# Redesigning a nanobody against a Burkholderiales DUF4258 protein

The target is a DUF4258 domain-containing protein from Burkholderiales: MPRKPTKNQWETLIRHLSVESGSVFFTRHALARMRERQITRLQVLEVLQRGVIRREPEPDIKTGHTLCRMERAITGRNIGVVLALEDASAGAGIVVTALLIGE

The starting nanobody, numbered sequentially along its chain: QVQLVESGGGLVQPGGSLRLSCAASGFTFSKAFMNWVRQPPGKGLEWVSGIRPGPDNDVYADSVEGRFTIIRDNDKKMVYLQMTSLKTEDTAVYYCAKDGLRGLGSGRGGFKHEGQGTQVTVSS

Computed backbone of the complex, before any changes:
Amino acid sequence: MPRKPTKNQWETLIRHLSVESGSVFFTRHALARMRERQITRLQVLEVLQRGVIRREPEPDIKTGHTLCRMERAITGRNIGVVLALEDASAGAGIVVTALLIGE
Amino acid sequence: QVQLVESGGGLVQPGGSLRLSCAASGFTFSKAFMNWVRQPPGKGLEWVSGIRPGPDNDVYADSVEGRFTIIRDNDKKMVYLQMTSLKTEDTAVYYCAKDGLRGLGSGRGGFKHEGQGTQVTVSS
Repeated sequence: MPRKPTKNQWETLIRHLSVESGSVFFTRHALARMRERQITRLQVLEVLQRGVIRREPEPDIKTGHTLCRMERAITGRNIGVVLALEDASAGAGIVVTALLIGE
Repeated sequence: QVQLVESGGGLVQPGGSLRLSCAASGFTFSKAFMNWVRQPPGKGLEWVSGIRPGPDNDVYADSVEGRFTIIRDNDKKMVYLQMTSLKTEDTAVYYCAKDGLRGLGSGRGGFKHEGQGTQVTVSS
């Protein structure tokens, strides 16, 4: 039986992907949410690089991907970024949405 | 078994438009991450675009963003690639691929294409 990856393993993977040029991609949905909430691509990358996971990563039953939410306070706003990953060894992540936590 | 059949390729002039089609069978299409990848002459596979289930879940390589649109039709089990403002560097065999998130970005793991692909040639 495969072991369930820990929060730290997910965070380590996400931080690695976020500093690799071309390893983080944005859906059109995510870009629309970012525009609506005035969250920049640089802020998303900062959340992925320096944030933490506070909620247990969830399977996305539609795709089998794991959805991880990274969180970080930036300029007085607590920003969450939801990243879809194939598994804990994925070579890329897809930002599926960005949100303001606590609003 | 998974079957993916690409069509719609052809010869087109720079600046032109073309729409590729992919007919899918043998899996739960509405749940799949569907992709277009391409192989330019003498080069390896290059990811072009993908679409996750759900609205507005299309994703594009930087080289095609703003010019290409990926579309899924769950009722017909079809994926399309609407290409506009075509350039000579878009010349390639285009393949439809199911899943393969590991093939994105620097992790260029194997996209597993199933079909023969469809040739797009952009030439004066």

All structures and binding effects described here are computed predictions rather than measurements.

## Variant 1

Problem: What does Lys31Arg, in the binder's CDR1, do to the starting design?

Solution: It is predicted to be neutral. Both side chains are long and positively charged, and both rest against target Lys62. The starting design remains the best so far.

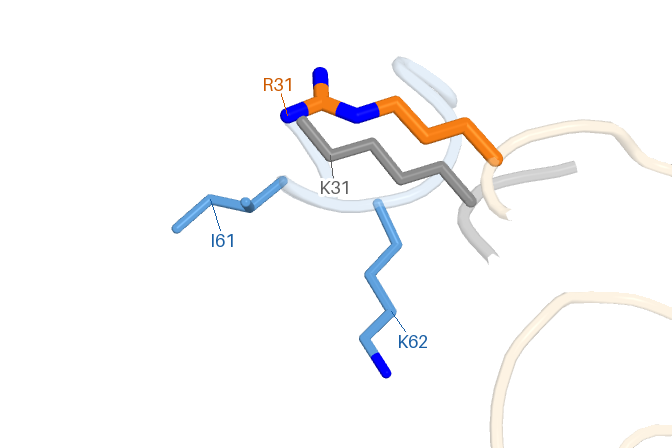
Lys31Arg near target Ile61 and Lys62, with the old side chain gray, the new one orange and target residues blue. In every panel, a dashed line is a polar contact in that particular model; the text follows the consensus of the predictions, so the two can differ.

## Variant 2

Problem: How does the starting design fare with Asp58Asn and Val59Trp in CDR2, plus framework Gly105Lys?

Solution: The combination is predicted to be strongly deleterious and is dropped. Originally, Asp58 forms a salt bridge with target Arg28, Val59 lies against target Phe25 and Thr27, and Gly105 grazes the surface around Phe25. The variant cannot be placed reliably, so lost charge pairing and crowding are only possible causes.

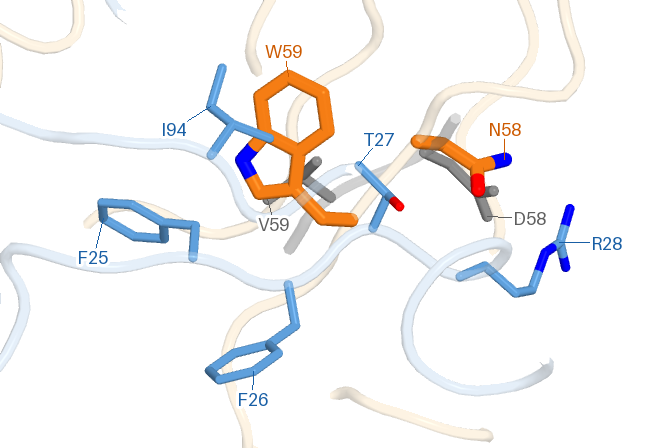
Val59Trp and Asp58Asn with target Phe25, Thr27, Arg28 and Ile94.

## Variant 3

Problem: What follows from Lys31Arg and Phe33Asn in CDR1, with Leu101Phe in CDR3?

Solution: The predicted effect is strongly deleterious, so the starting design stays. There, Phe33 meets target His65 and Ile94, while Leu101 meets target Leu85, Glu86 and Ile94. A small polar asparagine may cover this patch poorly, but the variant's binding geometry is uncertain.

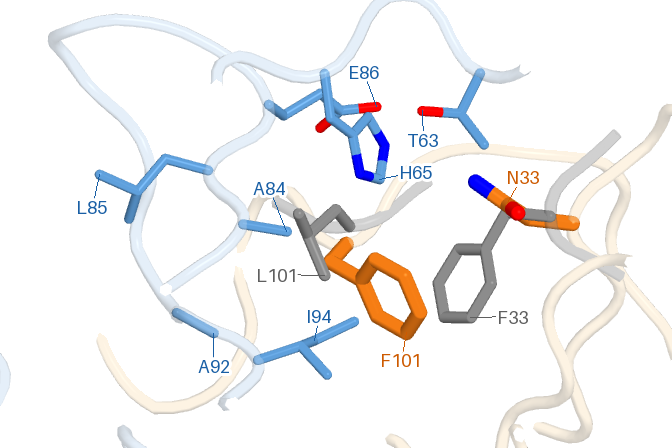
Leu101Phe and Phe33Asn with target His65, Leu85, Glu86 and Ile94.

## Variant 4

Problem: What happens with Pro53Tyr and Asp56Ala in CDR2, plus framework Arg102Ser?

Solution: This variant is predicted to be deleterious and is set aside. Beforehand, Pro53 touches target Thr63, Asp56 pairs with target Arg28, and Arg102 pairs with target Glu86 and Asp87. Alanine and serine cannot form those salt bridges, which may matter, though no dependable model of the new complex emerges.

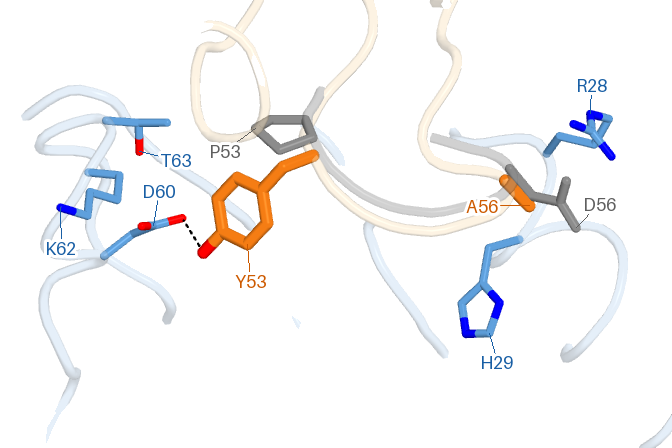
Asp56Ala and Pro53Tyr with target Arg28, His29, Lys62 and Thr63.

## Variant 5

Problem: How do Gly100Asp in CDR3 and framework Gly105Gln affect the binder?

Solution: Together they are predicted to be deleterious, and neither is kept. Gly100 skims target Glu86, so aspartate could bring like charges together, while glutamine at 105 adds bulk near target Phe25. Both explanations are tentative because the variant's placement is unresolved.

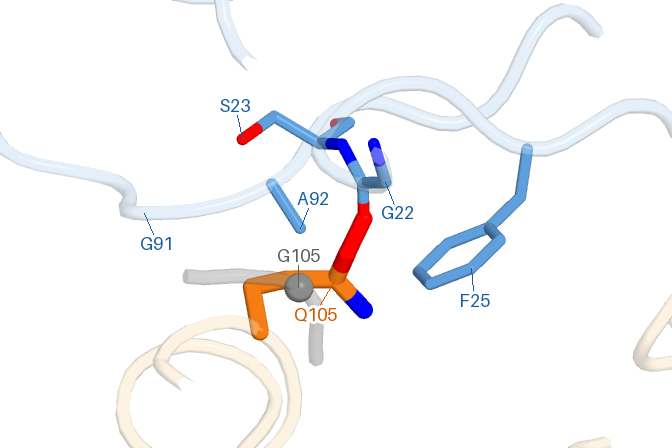
Gly105Gln with target Gly22, Ser23, Phe25 and Ala92.

## Variant 6

Problem: What comes of pairing Asn57Gly in CDR2 with Leu101Phe in CDR3?

Solution: The pair is predicted to be beneficial, giving a new best design so far. Phe101 keeps leucine's contacts and adds target His65 and Ala84, suggesting that the ring fills this patch better. Gly57 still brushes target Thr27 but no longer Val96.

Meanwhile, target Arg28 trades its salt bridge with binder Asp58 for one with binder Glu65, and gains hydrogen bonds to binder Thr69 and the Phe68 backbone. Neither replacement can take sole credit.

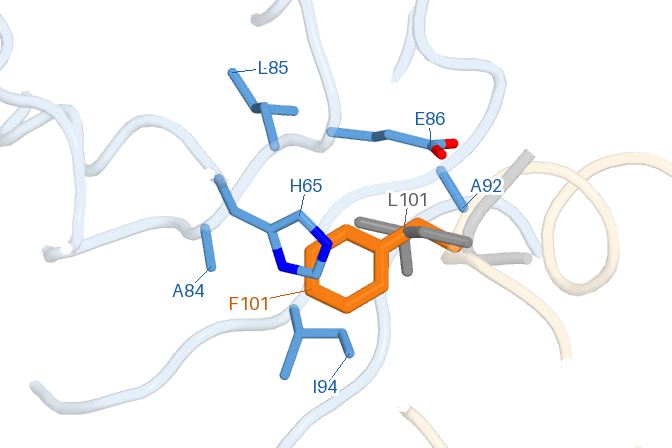
Leu101Phe with target His65, Ala84, Leu85, Glu86 and Ile94.

## Variant 7

Problem: How does this design respond to Arg52Ser and Pro55Thr in CDR2, with Phe101Trp in CDR3?

Solution: The replacements are predicted to be deleterious and are discarded. Ser52 loses arginine's salt bridge to target Asp60 and its packing against Ile94 and Val96, while Thr55 loses a glancing contact with target Lys62. Trp101 reaches the same residues as phenylalanine, so its larger ring apparently offers little compensation.

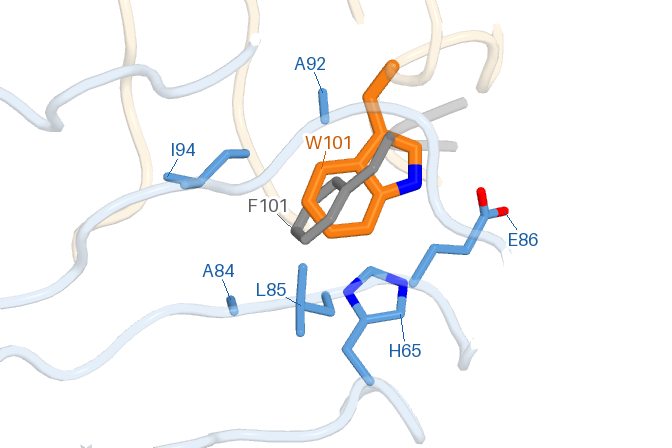
Phe101Trp with target His65, Ala84, Leu85, Glu86 and Ile94.

## Variant 8

Problem: What is the effect of Lys31Arg in CDR1 alongside Arg52Leu and Asp56Gly in CDR2?

Solution: It is predicted to be beneficial, and all three join the best design so far. Arg31 settles against target Lys62. Leu52 gives up the salt bridge to target Asp60 but retains hydrophobic contact with Ile94.

Gly56 makes backbone-to-backbone hydrogen bonds with target Arg28 and His29, perhaps because glycine lets the loop bend more freely. Binder Asp58 also returns to Arg28 as binder Glu65 lets go. The individual contributions are not separated.

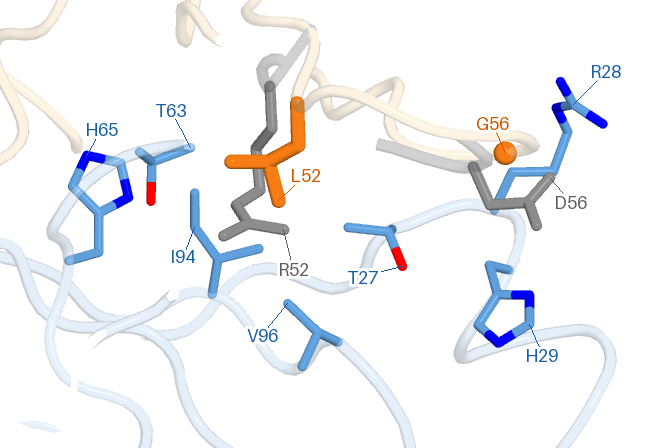
Arg52Leu and Asp56Gly with target Arg28, His29, Ile94 and Val96.

## Variant 9

Problem: Where do Phe33Met in CDR1, Asp58Gly in CDR2 and framework Gly105Asn lead?

Solution: They are predicted to be strongly deleterious and are not retained. Met33 keeps target Ile94 but loses His65. Gly58 preserves the backbone hydrogen bond to target Arg28 without the salt bridge or packing, and binder Gly56 loses its bonds to target Arg28 and His29. Gains such as a hydrogen bond from Asn105 to the target's Gly91 backbone seem insufficient.

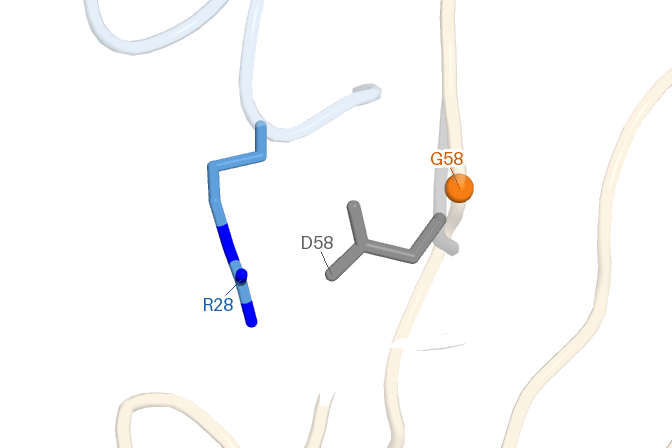
Asp58Gly with target Arg28.

## Variant 10

Problem: What results from Gly57His and Val59Tyr in CDR2, with Gly100Tyr in CDR3?

Solution: A strongly deleterious effect is predicted, leaving the best design so far unchanged. His57 reaches target His29, and Tyr59 covers target Phe25, Thr27 and Ile94, but Tyr100 finds no lasting partner. The binder shifts, losing contacts that Pro53, Phe101 and Arg102 made with target Lys62, Ala84 and Glu86, respectively. Bulk at the former glycines may be responsible.

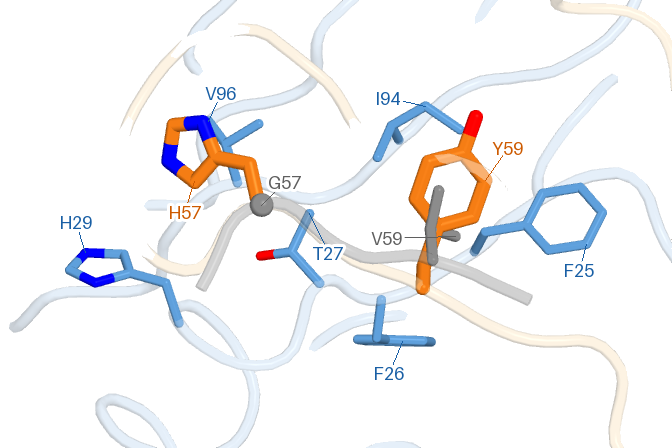
Val59Tyr and Gly57His with target Phe25, Thr27, His29 and Ile94.

## Variant 11

Problem: How does Val59Glu in CDR2 perform with framework Arg102Lys and Gly105Arg?

Solution: This set is predicted to be strongly deleterious and is dropped. Val59 had been lying against target Phe25 and Phe26, an unpromising setting for a charge. Lysine may not reproduce Arg102's hold on target Glu86 and Asp87, and Arg105 may crowd target Phe25. Without a trustworthy placement, these remain guesses.

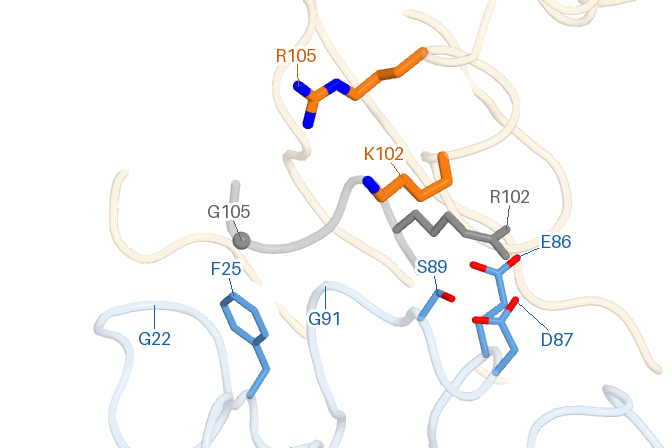
Arg102Lys and Gly105Arg, overlaid on the earlier design's pose, with target Phe25, Glu86 and Asp87.

## Variant 12

Problem: What do Arg31Lys in CDR1, Gly57Asn in CDR2 and Phe101Leu in CDR3 do together?

Solution: They are predicted to be strongly deleterious, so none is kept. Leu101 loses the ring's contacts with target Ala84 and Glu86, Lys31 only grazes target Lys62 and Thr63, and Asn57 makes little contact. Because Lys31Arg alone was neutral earlier, undoing the Gly57 and Phe101 pair is the likelier cause.

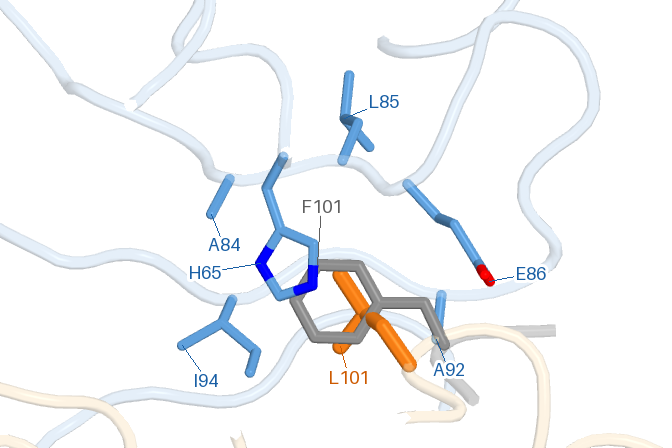
Phe101Leu with target His65, Ala84, Leu85, Glu86 and Ile94.

## Variant 13

Problem: What does Asp58Asn in CDR2 do by itself?

Solution: It is predicted to be strongly deleterious, and Asp58 stays. Aspartate engages target Arg28 through packing, a backbone hydrogen bond and a salt bridge. Asparagine is similar in size but uncharged, which points to the negative charge as important, although the new contacts cannot be modelled reliably.

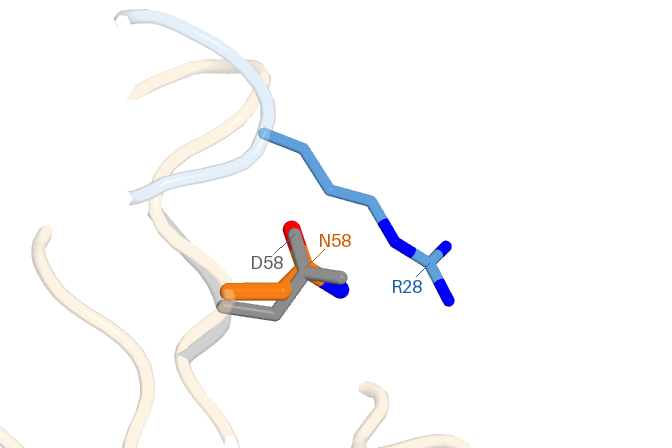
Asp58Asn with target Arg28.

## Variant 14

Problem: How does the binder fare with Phe33Ser in CDR1 and Pro53Gln in CDR2?

Solution: The prediction is strongly deleterious, and both are discarded. Ser33 loses the ring's contacts with target His65 and Ile94. Where proline sat against target Lys62 and Thr63, Gln53 merely skims Thr63. Binder Leu104 also leaves Ile94, so reduced packing is a plausible explanation.

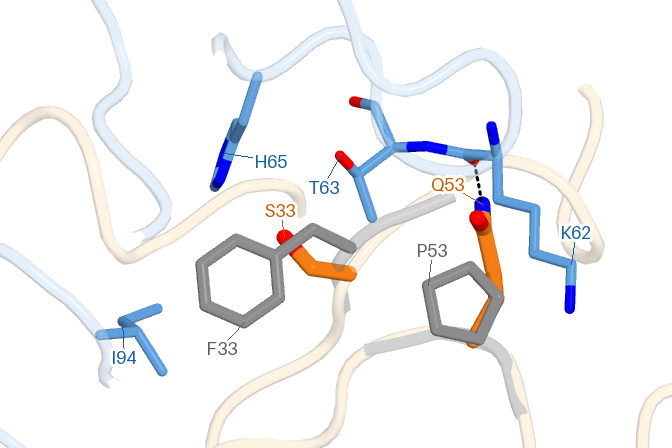
Pro53Gln and Phe33Ser with target Lys62, Thr63, His65 and Ile94.

## Variant 15

Problem: What follows from Thr28Asp in CDR1, Gly54Ser in CDR2 and framework Ser106Gly?

Solution: This variant is predicted to be beneficial and becomes the best design so far. None of these positions touches the target consistently, before or after. Binder Arg31 gains a hydrogen bond to the target's Ile61 backbone, while binder Arg102 loses its backbone bond to target Glu86. The contacts do not clearly explain the gain.

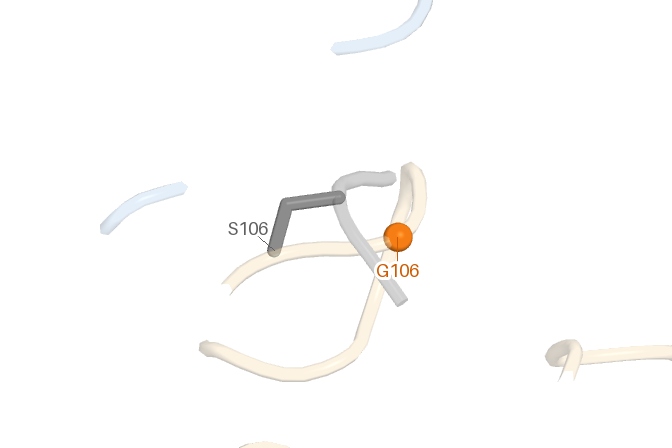
Ser106Gly, with no target residue near enough to be drawn.

## Variant 16

Problem: What is the effect of Val59Phe alone, in CDR2?

Solution: The replacement is predicted to be beneficial and is carried forward. Valine contacted target Phe25 and Phe26, whereas phenylalanine spans target Phe25, Thr27 and Ile94, probably covering more of this largely hydrophobic surface. Tyrosine reached the same residues in variant 10, suggesting that its hydroxyl or the accompanying replacements caused that setback.

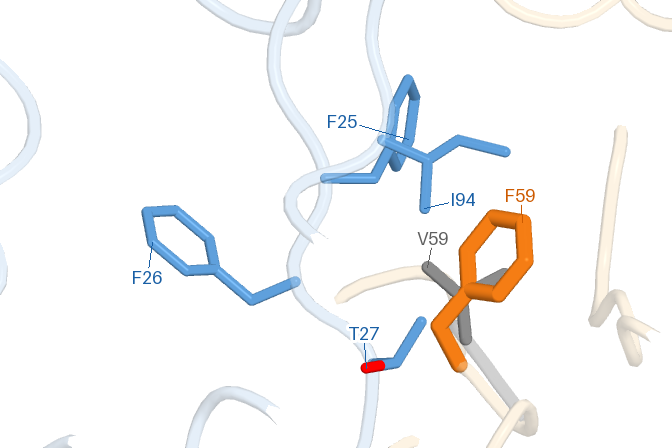
Val59Phe with target Phe25, Phe26, Thr27 and Ile94.

## Variant 17

Problem: What happens with Gly56Tyr and Gly57His in CDR2, plus framework Arg102Asn?

Solution: Together they are predicted to be strongly deleterious and are rejected. Tyr56 loses the backbone hydrogen bonds to target Arg28 and His29. Asn102 exchanges salt bridges with target Glu86 and Asp87 for a hydrogen bond to the target's Gly91 backbone. His57 adds packing against target Thr27, His29 and Val96, apparently too little to compensate.

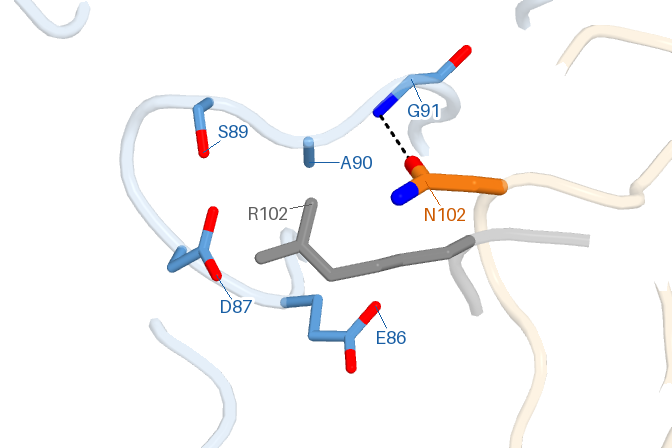
Arg102Asn with target Glu86, Asp87 and Gly91.

## The final design and the target's preferences

Variant 16 is the best design overall: QVQLVESGGGLVQPGGSLRLSCAASGFDFSRAFMNWVRQPPGKGLEWVSGILPSPGGDFYADSVEGRFTIIRDNDKKMVYLQMTSLKTEDTAVYYCAKDGFRGLGGGRGGFKHEGQGTQVTVSS

It carries Thr28Asp, Lys31Arg, Arg52Leu, Gly54Ser, Asp56Gly, Asn57Gly, Val59Phe, Leu101Phe and Ser106Gly. It is predicted to be far better than the starting design, and its interface is modelled with confidence.

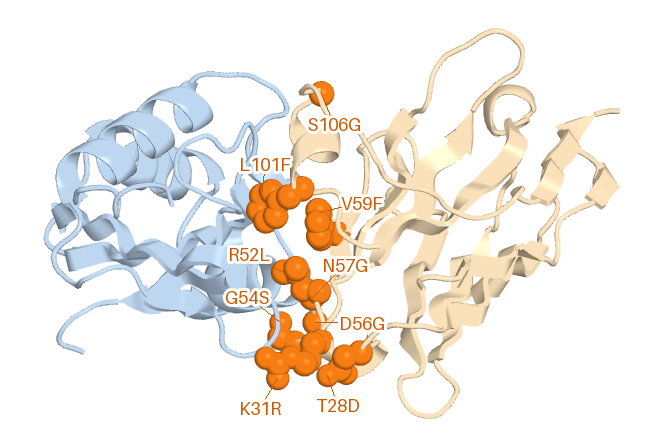
The final complex, with the target pale blue, the binder pale orange and side chains that differ from the start as orange spheres.

The predictions favor hydrophobic coverage of the target's strands around Phe25, His65 and Ile94. Binder phenylalanines at 33, 59 and 101 supply it, supported by Trp47, Leu52 and Leu104. Among these, only the benefit of Phe59 is isolated by a single replacement.

Around that patch, they favor matched charges: binder Asp58 facing target Arg28 and, less directly supported, binder Arg102 facing target Glu86 and Asp87. Glycines at binder positions 56 and 57 appear to suit the approach to the target helix at Arg28 and His29, while binder Arg31 and Pro53 hold the target loop around Lys62.

They disfavor removing the charge at binder position 58. On the evidence of combined replacements, they also argue against small polar residues at 33, loss of arginine at 102, and larger side chains in place of the glycines at 56, 57, 100 and 105.